The target was an integrase from an unclassified Variovorax, possibly just one domain of the protein.

Target sequence: MDTLQARGNAPQAHDSVAVWFEPLLSERLSQAGFGTLKQLVRRINDAGMTWWYPVRGIGVRRAERVVQWLHEQQESTGMEVNLQSPRAQGRRHAP

Starting nanobody (both chains are numbered sequentially, without an antibody numbering scheme): EVQLVESGGGLVQAGGSLRLSCAASGRISSNYRMGWFRQAPGKERTFVARIRWSDGSTYYADSVKGRFTISRDNAKNTVYLQMNSLKPEDTAIYYCAAHRFDGLFATEVYWGQGTQVTVSS

All structures here were computed, and every effect on binding reflects a model's assessment of the predicted interface, not a measurement.

The first variant was L104G, in the nanobody's CDR3. L104 lay against target residues L25, R62 and R65, and its backbone hydrogen-bonded to the backbone of target E22. The variant came out behind the starting design in the prediction. Glycine kept the hydrogen bond but had no side chain to cover the neighboring surface, which probably cost nonpolar contact and may have loosened the loop. The starting design remained the reference, the design to beat.

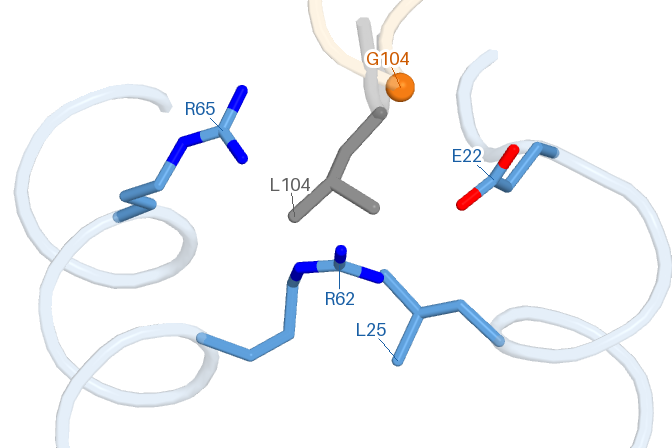
L104G beside target E22, L25, R62 and R65, with the old side chain in gray, the new residue in orange and the target's residues in blue. Each close-up shows one of several predicted models, with close polar atoms joined by dashes; the text goes by what most predictions agree on, which may be fewer bonds.

R52K replaced a CDR2 arginine that had no consistent contact with the target. Predicted binding was essentially unchanged. Lysine made no lasting contact either, so this was a swap of one positive side chain for another outside the contact surface, and it was not kept.

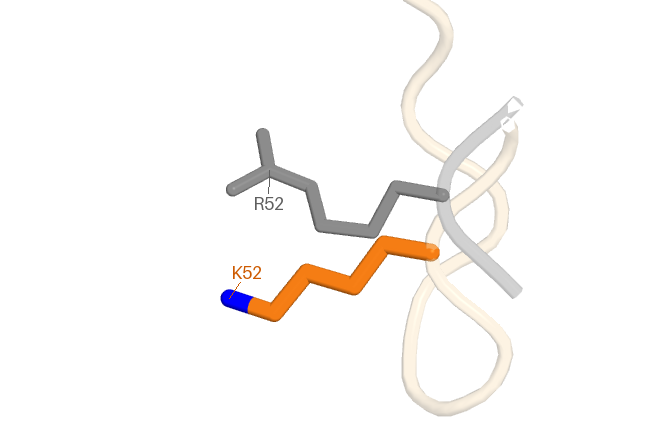
Close-up of R52K, with no target residue near enough to be drawn.

L104W put a tryptophan in place of the leucine that met target L25, R62 and R65. This replacement was predicted to weaken binding. The backbone bond to E22 and the contacts with both arginines survived, while L25 was no longer touched. A broad, rigid ring may have fitted this spot less well than a compact aliphatic group.

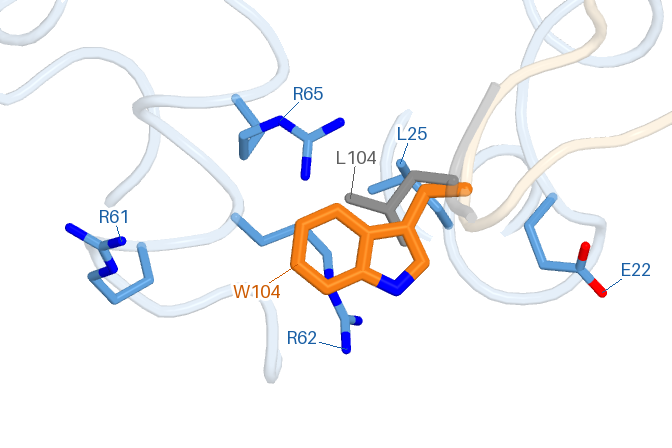
L104W with target E22, L25, R61, R62 and R65.

Next door in CDR3, F105 nestled among target F21, R65, V66 and W69, a largely hydrophobic group of side chains. F105L came out behind in the prediction. Leucine still reached F21 and W69 but lost R65 and V66, suggesting that it filled the site incompletely. A new salt bridge between nanobody D102 and target R65 was not enough to compensate.

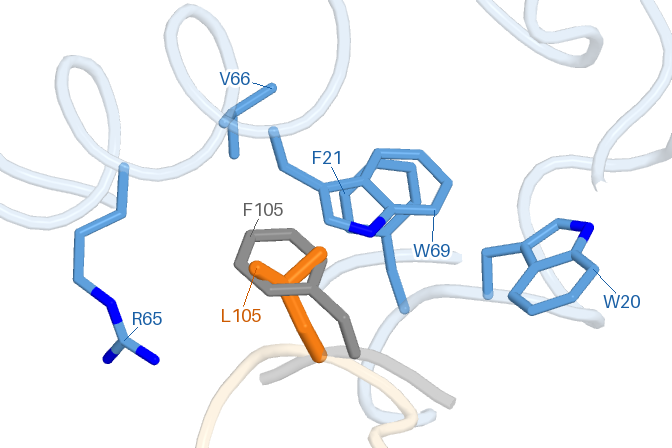
F105L with target W20, F21, R65, V66 and W69.

F105N placed a small polar amide where the same ring had met target F21, R65, V66 and W69. Binding was predicted to weaken sharply, and the model could no longer place the nanobody with confidence. That left no reliable contacts to inspect, but asparagine would be expected to offer little nonpolar surface and to find few hydrogen-bond partners among those side chains.

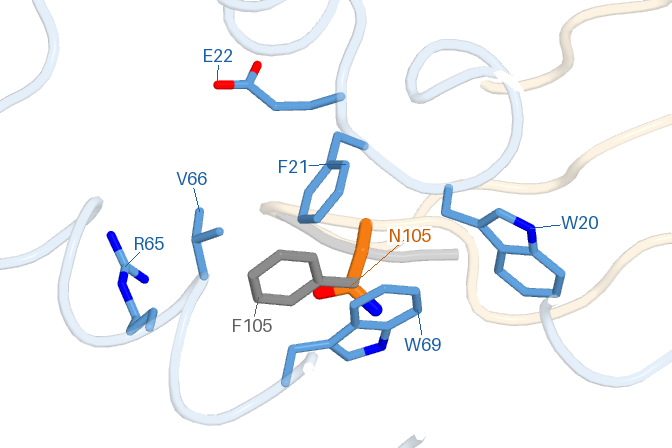
F105N with target W20, F21, E22, R65, V66 and W69.

Another CDR3 phenylalanine, F101, rested against target F21 and E22. With F101P, the design fell far behind the reference in the prediction, and no dependable binding arrangement emerged. Proline both removed the aromatic ring and restricted the backbone, so either lost contact or a reshaped loop could have been responsible.

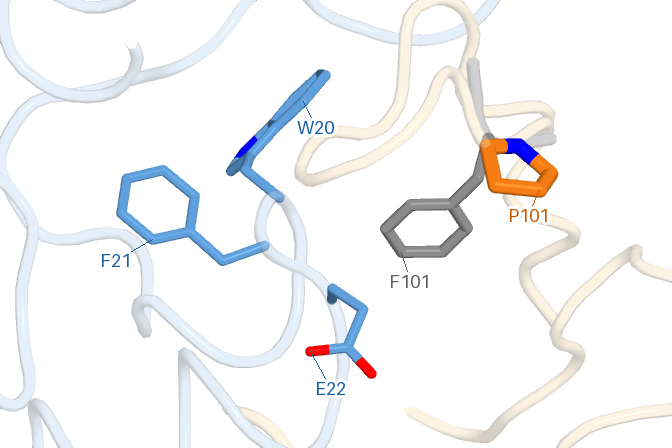
F101P with target W20, F21 and E22.

A106F enlarged a CDR3 alanine that sat against target W20 and formed a backbone-to-backbone hydrogen bond with it. The prediction put this variant far behind, with the nanobody's position left uncertain. Backbone pairing brings two chains very close, and there was probably no room for a phenyl ring at that point.

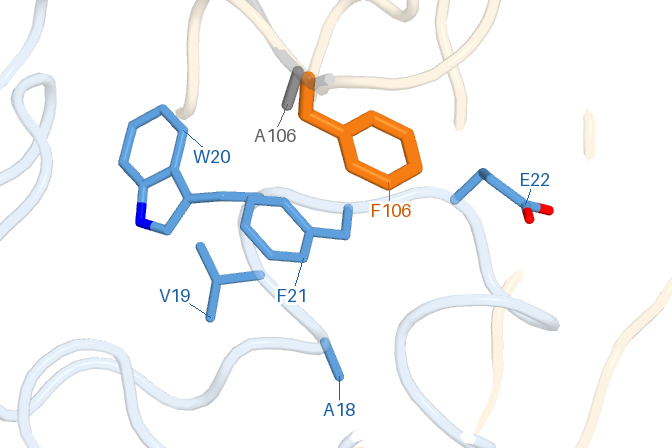
A106F with target A18, V19, W20, F21 and E22.

In CDR2, Y59G removed a tyrosine side chain that leaned on target P23. The variant came out about level with the reference in the prediction. Glycine had no regular target contact, the nanobody shifted, and its R50 lost a hydrogen bond to the backbone of target A18. Those changes apparently carried little net cost, but with no gain the reference kept Y59.

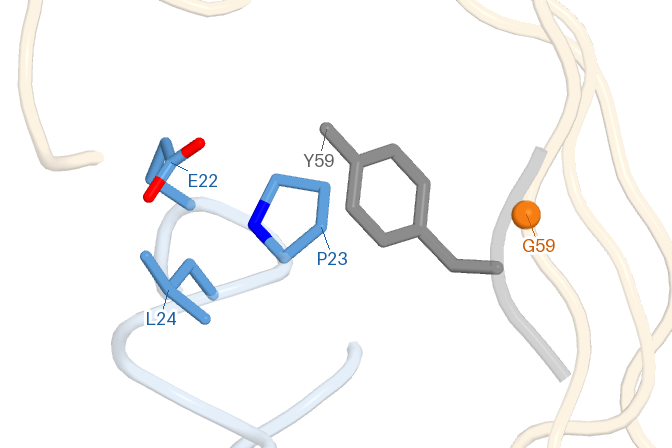
Y59G with target E22, P23 and L24.

F101D introduced a negative charge in place of the ring that touched target F21 and E22. It was predicted to weaken binding. Aspartate made no stable contact and the binding arrangement moved: nanobody R50 gave up its bond to the A18 backbone and formed a salt bridge with target E22, while nanobody D102 paired with target R65. The new charge pairs apparently could not make up for the missing phenyl ring.

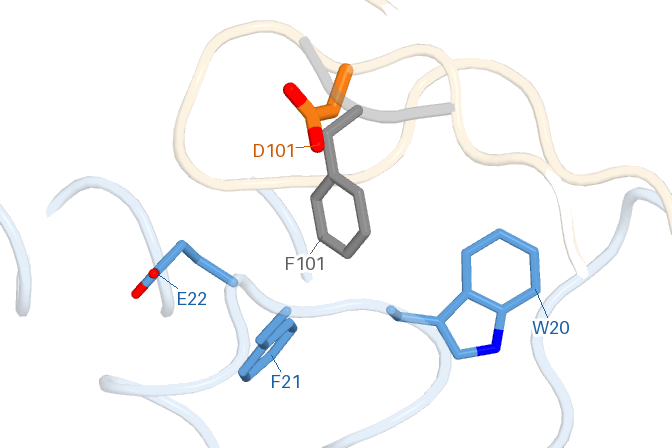
F101D with target W20, F21 and E22.

L104I exchanged the leucine beside target L25, R62 and R65 for its isomer. Predicted binding stayed about the same, and leucine was retained. Isoleucine preserved the backbone bond to E22 and lay against E22 and R65, without reaching L25 or R62. Since those losses were tolerated, having a medium-sized aliphatic side chain seemed to matter more than exactly which neighbors it touched.

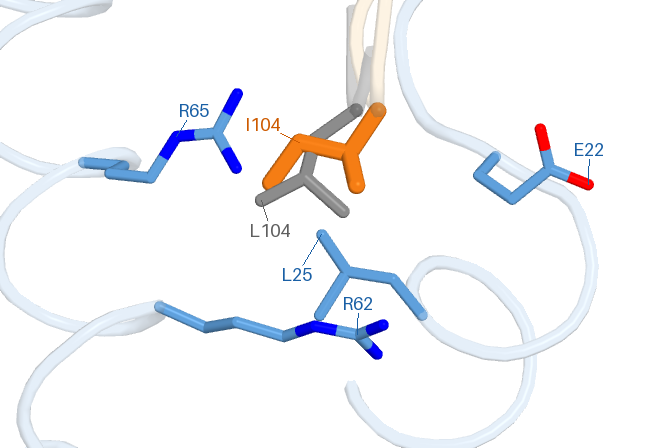
L104I with target E22, L25, R62 and R65.

Further along CDR3, V109 made nonpolar contact with target V19 and W20. V109K was predicted to weaken binding greatly, and the model found no convincing way to dock it. A long, charged side chain was probably a poor match for that hydrophobic patch, and the nearby target R7 may have added repulsion.

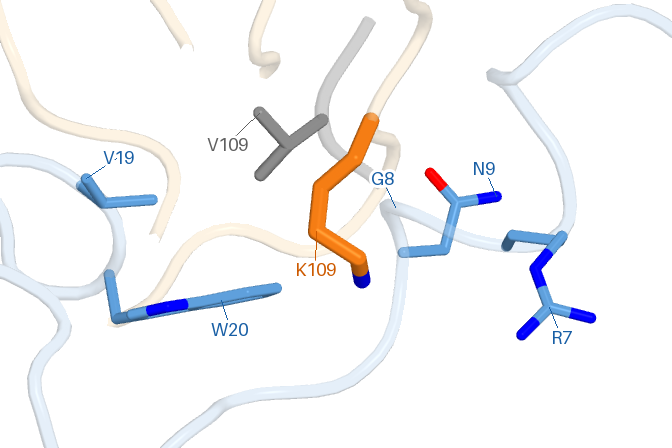
V109K with target R7, G8, N9, V19 and W20.

A106V added two methyl groups to the alanine that touched target W20 and paired with its backbone. This variant came out far behind in the prediction. Valine retained both the hydrogen bond and the W20 contact, so the contacts alone did not explain the drop. Taken with A106F, the result suggested a tight space in which even modest extra bulk was costly.

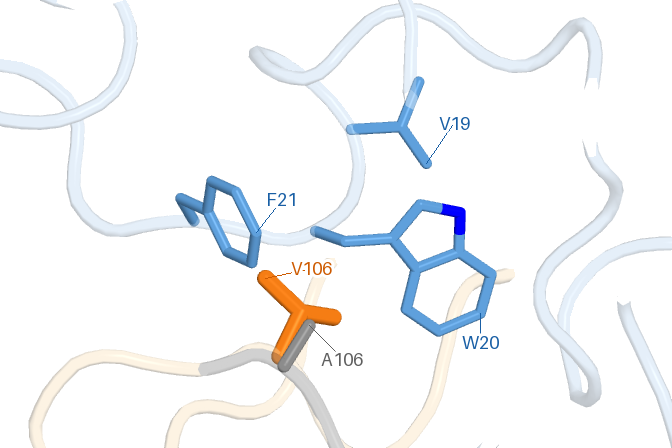
A106V with target V19, W20 and F21.

L104F tried a phenyl ring in place of the leucine contacting target L25, R62 and R65. The prediction placed it behind the reference. Phenylalanine kept the backbone bond and touched E22, R62 and R65. It missed L25, but so had the tolerated isoleucine, making that an unlikely explanation by itself. With both aromatics and glycine trailing, the position appeared to prefer the size and shape of a branched aliphatic group.

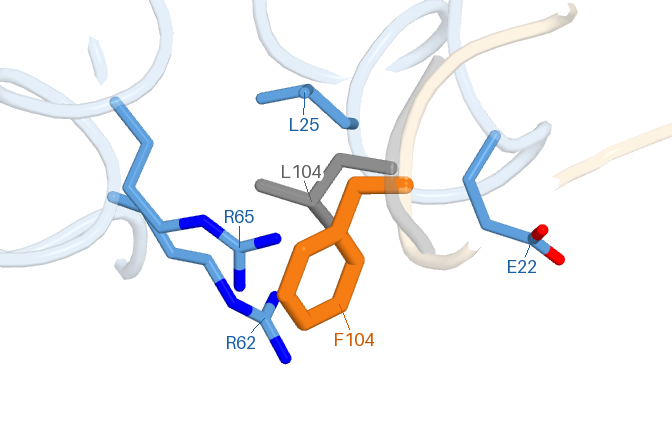
L104F with target E22, L25, R62 and R65.

F101R put a positive side chain where phenylalanine had met target F21 and E22. A large loss of binding was predicted, and the modelled complex was too uncertain to interpret. Although arginine could in principle have paired with E22, a flexible, charged group evidently did not substitute for the ring, perhaps because it covered F21 poorly.

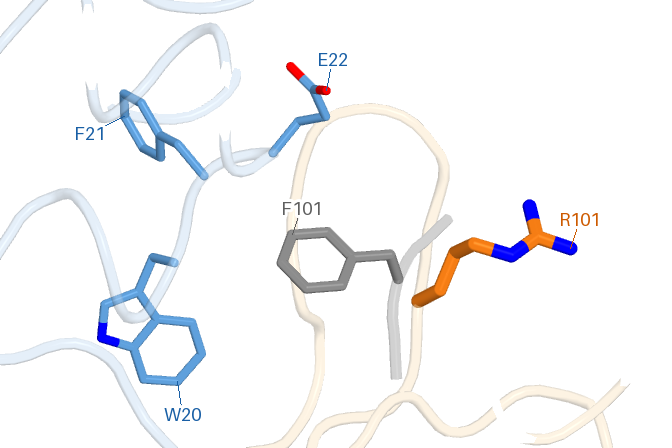
F101R with target W20, F21 and E22.

H99Q changed a histidine near the start of CDR3 that touched target V19 and hydrogen-bonded to its backbone. This replacement was predicted to strengthen binding. Glutamine bonded to the backbones of both A18 and V19, and nanobody R50 gained a hydrogen bond to target S26. A flexible amide may have matched the exposed backbone groups better than the rigid histidine ring. The H99Q design became the reference.

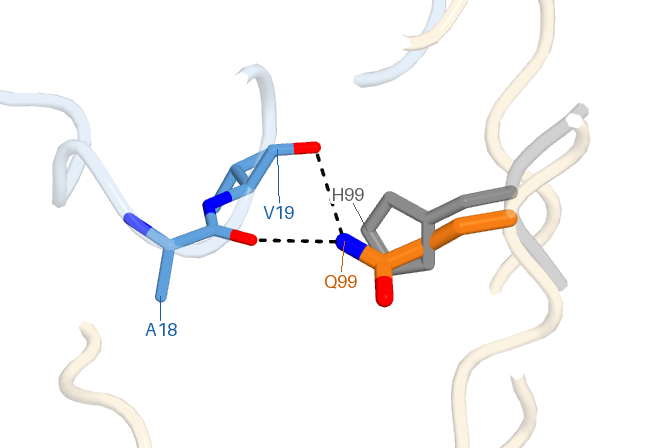
H99Q with target A18 and V19.

On that background, F101Y added a hydroxyl to the ring lying against target F21 and E22. The variant finished far behind the new reference in the prediction. Tyrosine kept both contacts and even added a hydrogen bond to the F21 backbone, so the contacts offered no clear reason. Possibly the hydroxyl was costly to bury or nudged the ring out of its preferred position. An extra hydrogen bond did not guarantee a better prediction.

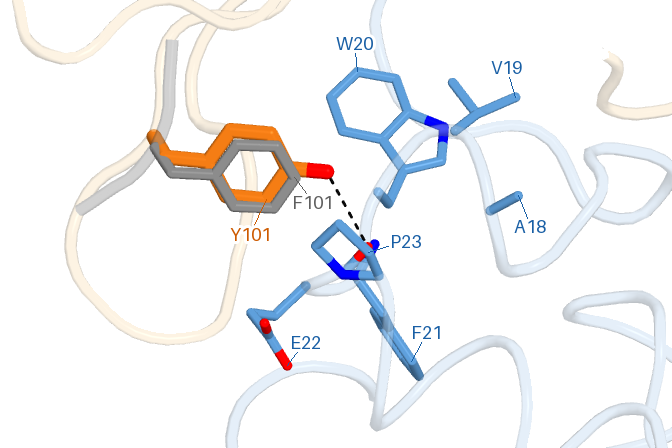
F101Y with target A18, V19, W20, F21, E22 and P23.

Y59R swapped the CDR2 tyrosine next to target P23 for arginine. It made no appreciable difference to predicted binding and was not carried forward. Arginine only grazed P23, L24 and E27, forming no salt bridge with the glutamate, and nanobody R50 lost its bond to target S26. As with glycine, the result suggested that little depended on this side chain.

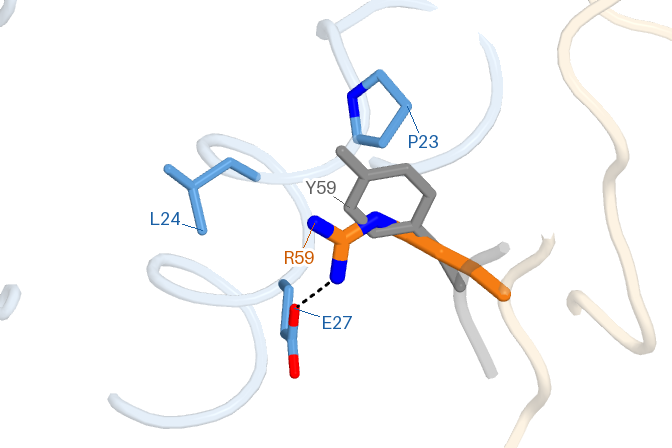
Y59R with target P23, L24 and E27.

F105W enlarged the ring held among target F21, R65, V66 and W69. Predicted binding weakened greatly. Tryptophan still touched F21, R65 and W69 but not V66, and the easing of a like-charge approach between nanobody D62 and target E27 did not rescue it. Leucine had also missed V66. The site probably suited a phenyl ring closely, with leucine too small, asparagine too small and polar, and tryptophan too wide to seat properly.

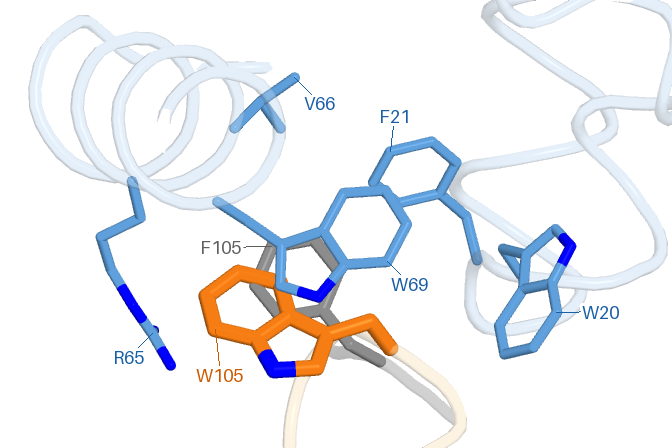
F105W with target W20, F21, R65, V66 and W69.

In CDR1, R33Y replaced an arginine that only brushed target P23. The variant came out ahead of the reference in the prediction. Tyrosine settled against P23, and nanobody F101 now reached that proline too. Aromatic faces often stack well on proline rings, so the gain plausibly came from a more complete nonpolar enclosure of P23. This replacement was kept.

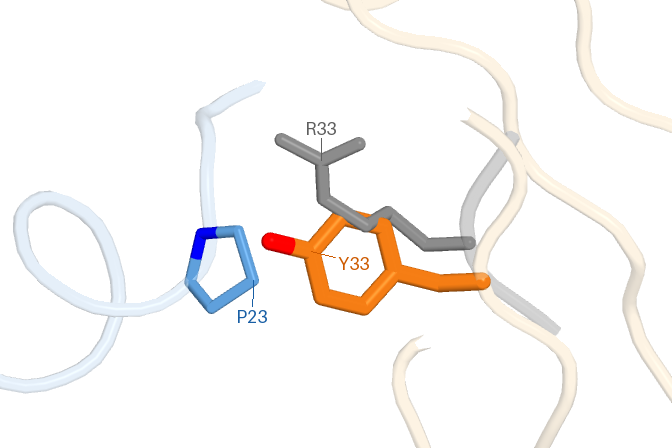
R33Y with target P23.

The best design overall was therefore H99Q/R33Y, which came out far ahead of the starting nanobody in the prediction and had a confidently modelled interface.

Final sequence: EVQLVESGGGLVQAGGSLRLSCAASGRISSNYYMGWFRQAPGKERTFVARIRWSDGSTYYADSVKGRFTISRDNAKNTVYLQMNSLKPEDTAIYYCAAQRFDGLFATEVYWGQGTQVTVSS

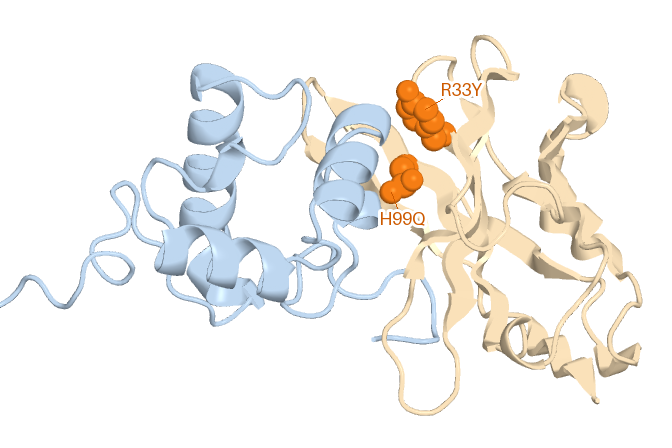
The whole final complex, with the target in pale blue, the nanobody in pale orange and the side chains of Y33 and Q99 as orange spheres.

Overall, the predictions favored a binder that followed the target closely from A18 to P23 and extended onto the helical surface bearing R62, R65, V66 and W69. CDR3 supplied much of that fit. It did best with phenylalanine at 101 against target F21, E22 and P23, and phenylalanine at 105 among target F21, R65, V66 and W69. Leucine or isoleucine suited 104 and the small alanine suited 106, with these positions pairing with the backbones of target E22 and W20 respectively. Nonpolar valine was preferred to lysine at 109, beside target V19 and W20.

The predicted gains came from an amide at 99 that bonded to the target's A18 and V19 backbone, and an aromatic ring at 33 against target P23. Nanobody R50 and framework residues F37, F47 and W111 also contacted the target around A18 and V19, though their importance was not tested. Positions 52 and 59 tolerated the replacements tried.

The predictions argued against extra bulk at 106, glycine or aromatics at 104, charge at 101 or 109, and every tested departure from phenylalanine at 101 or 105, even to another aromatic. At those closely fitted positions, they favored keeping the side chain's size and shape over gaining a hydrogen bond or salt bridge.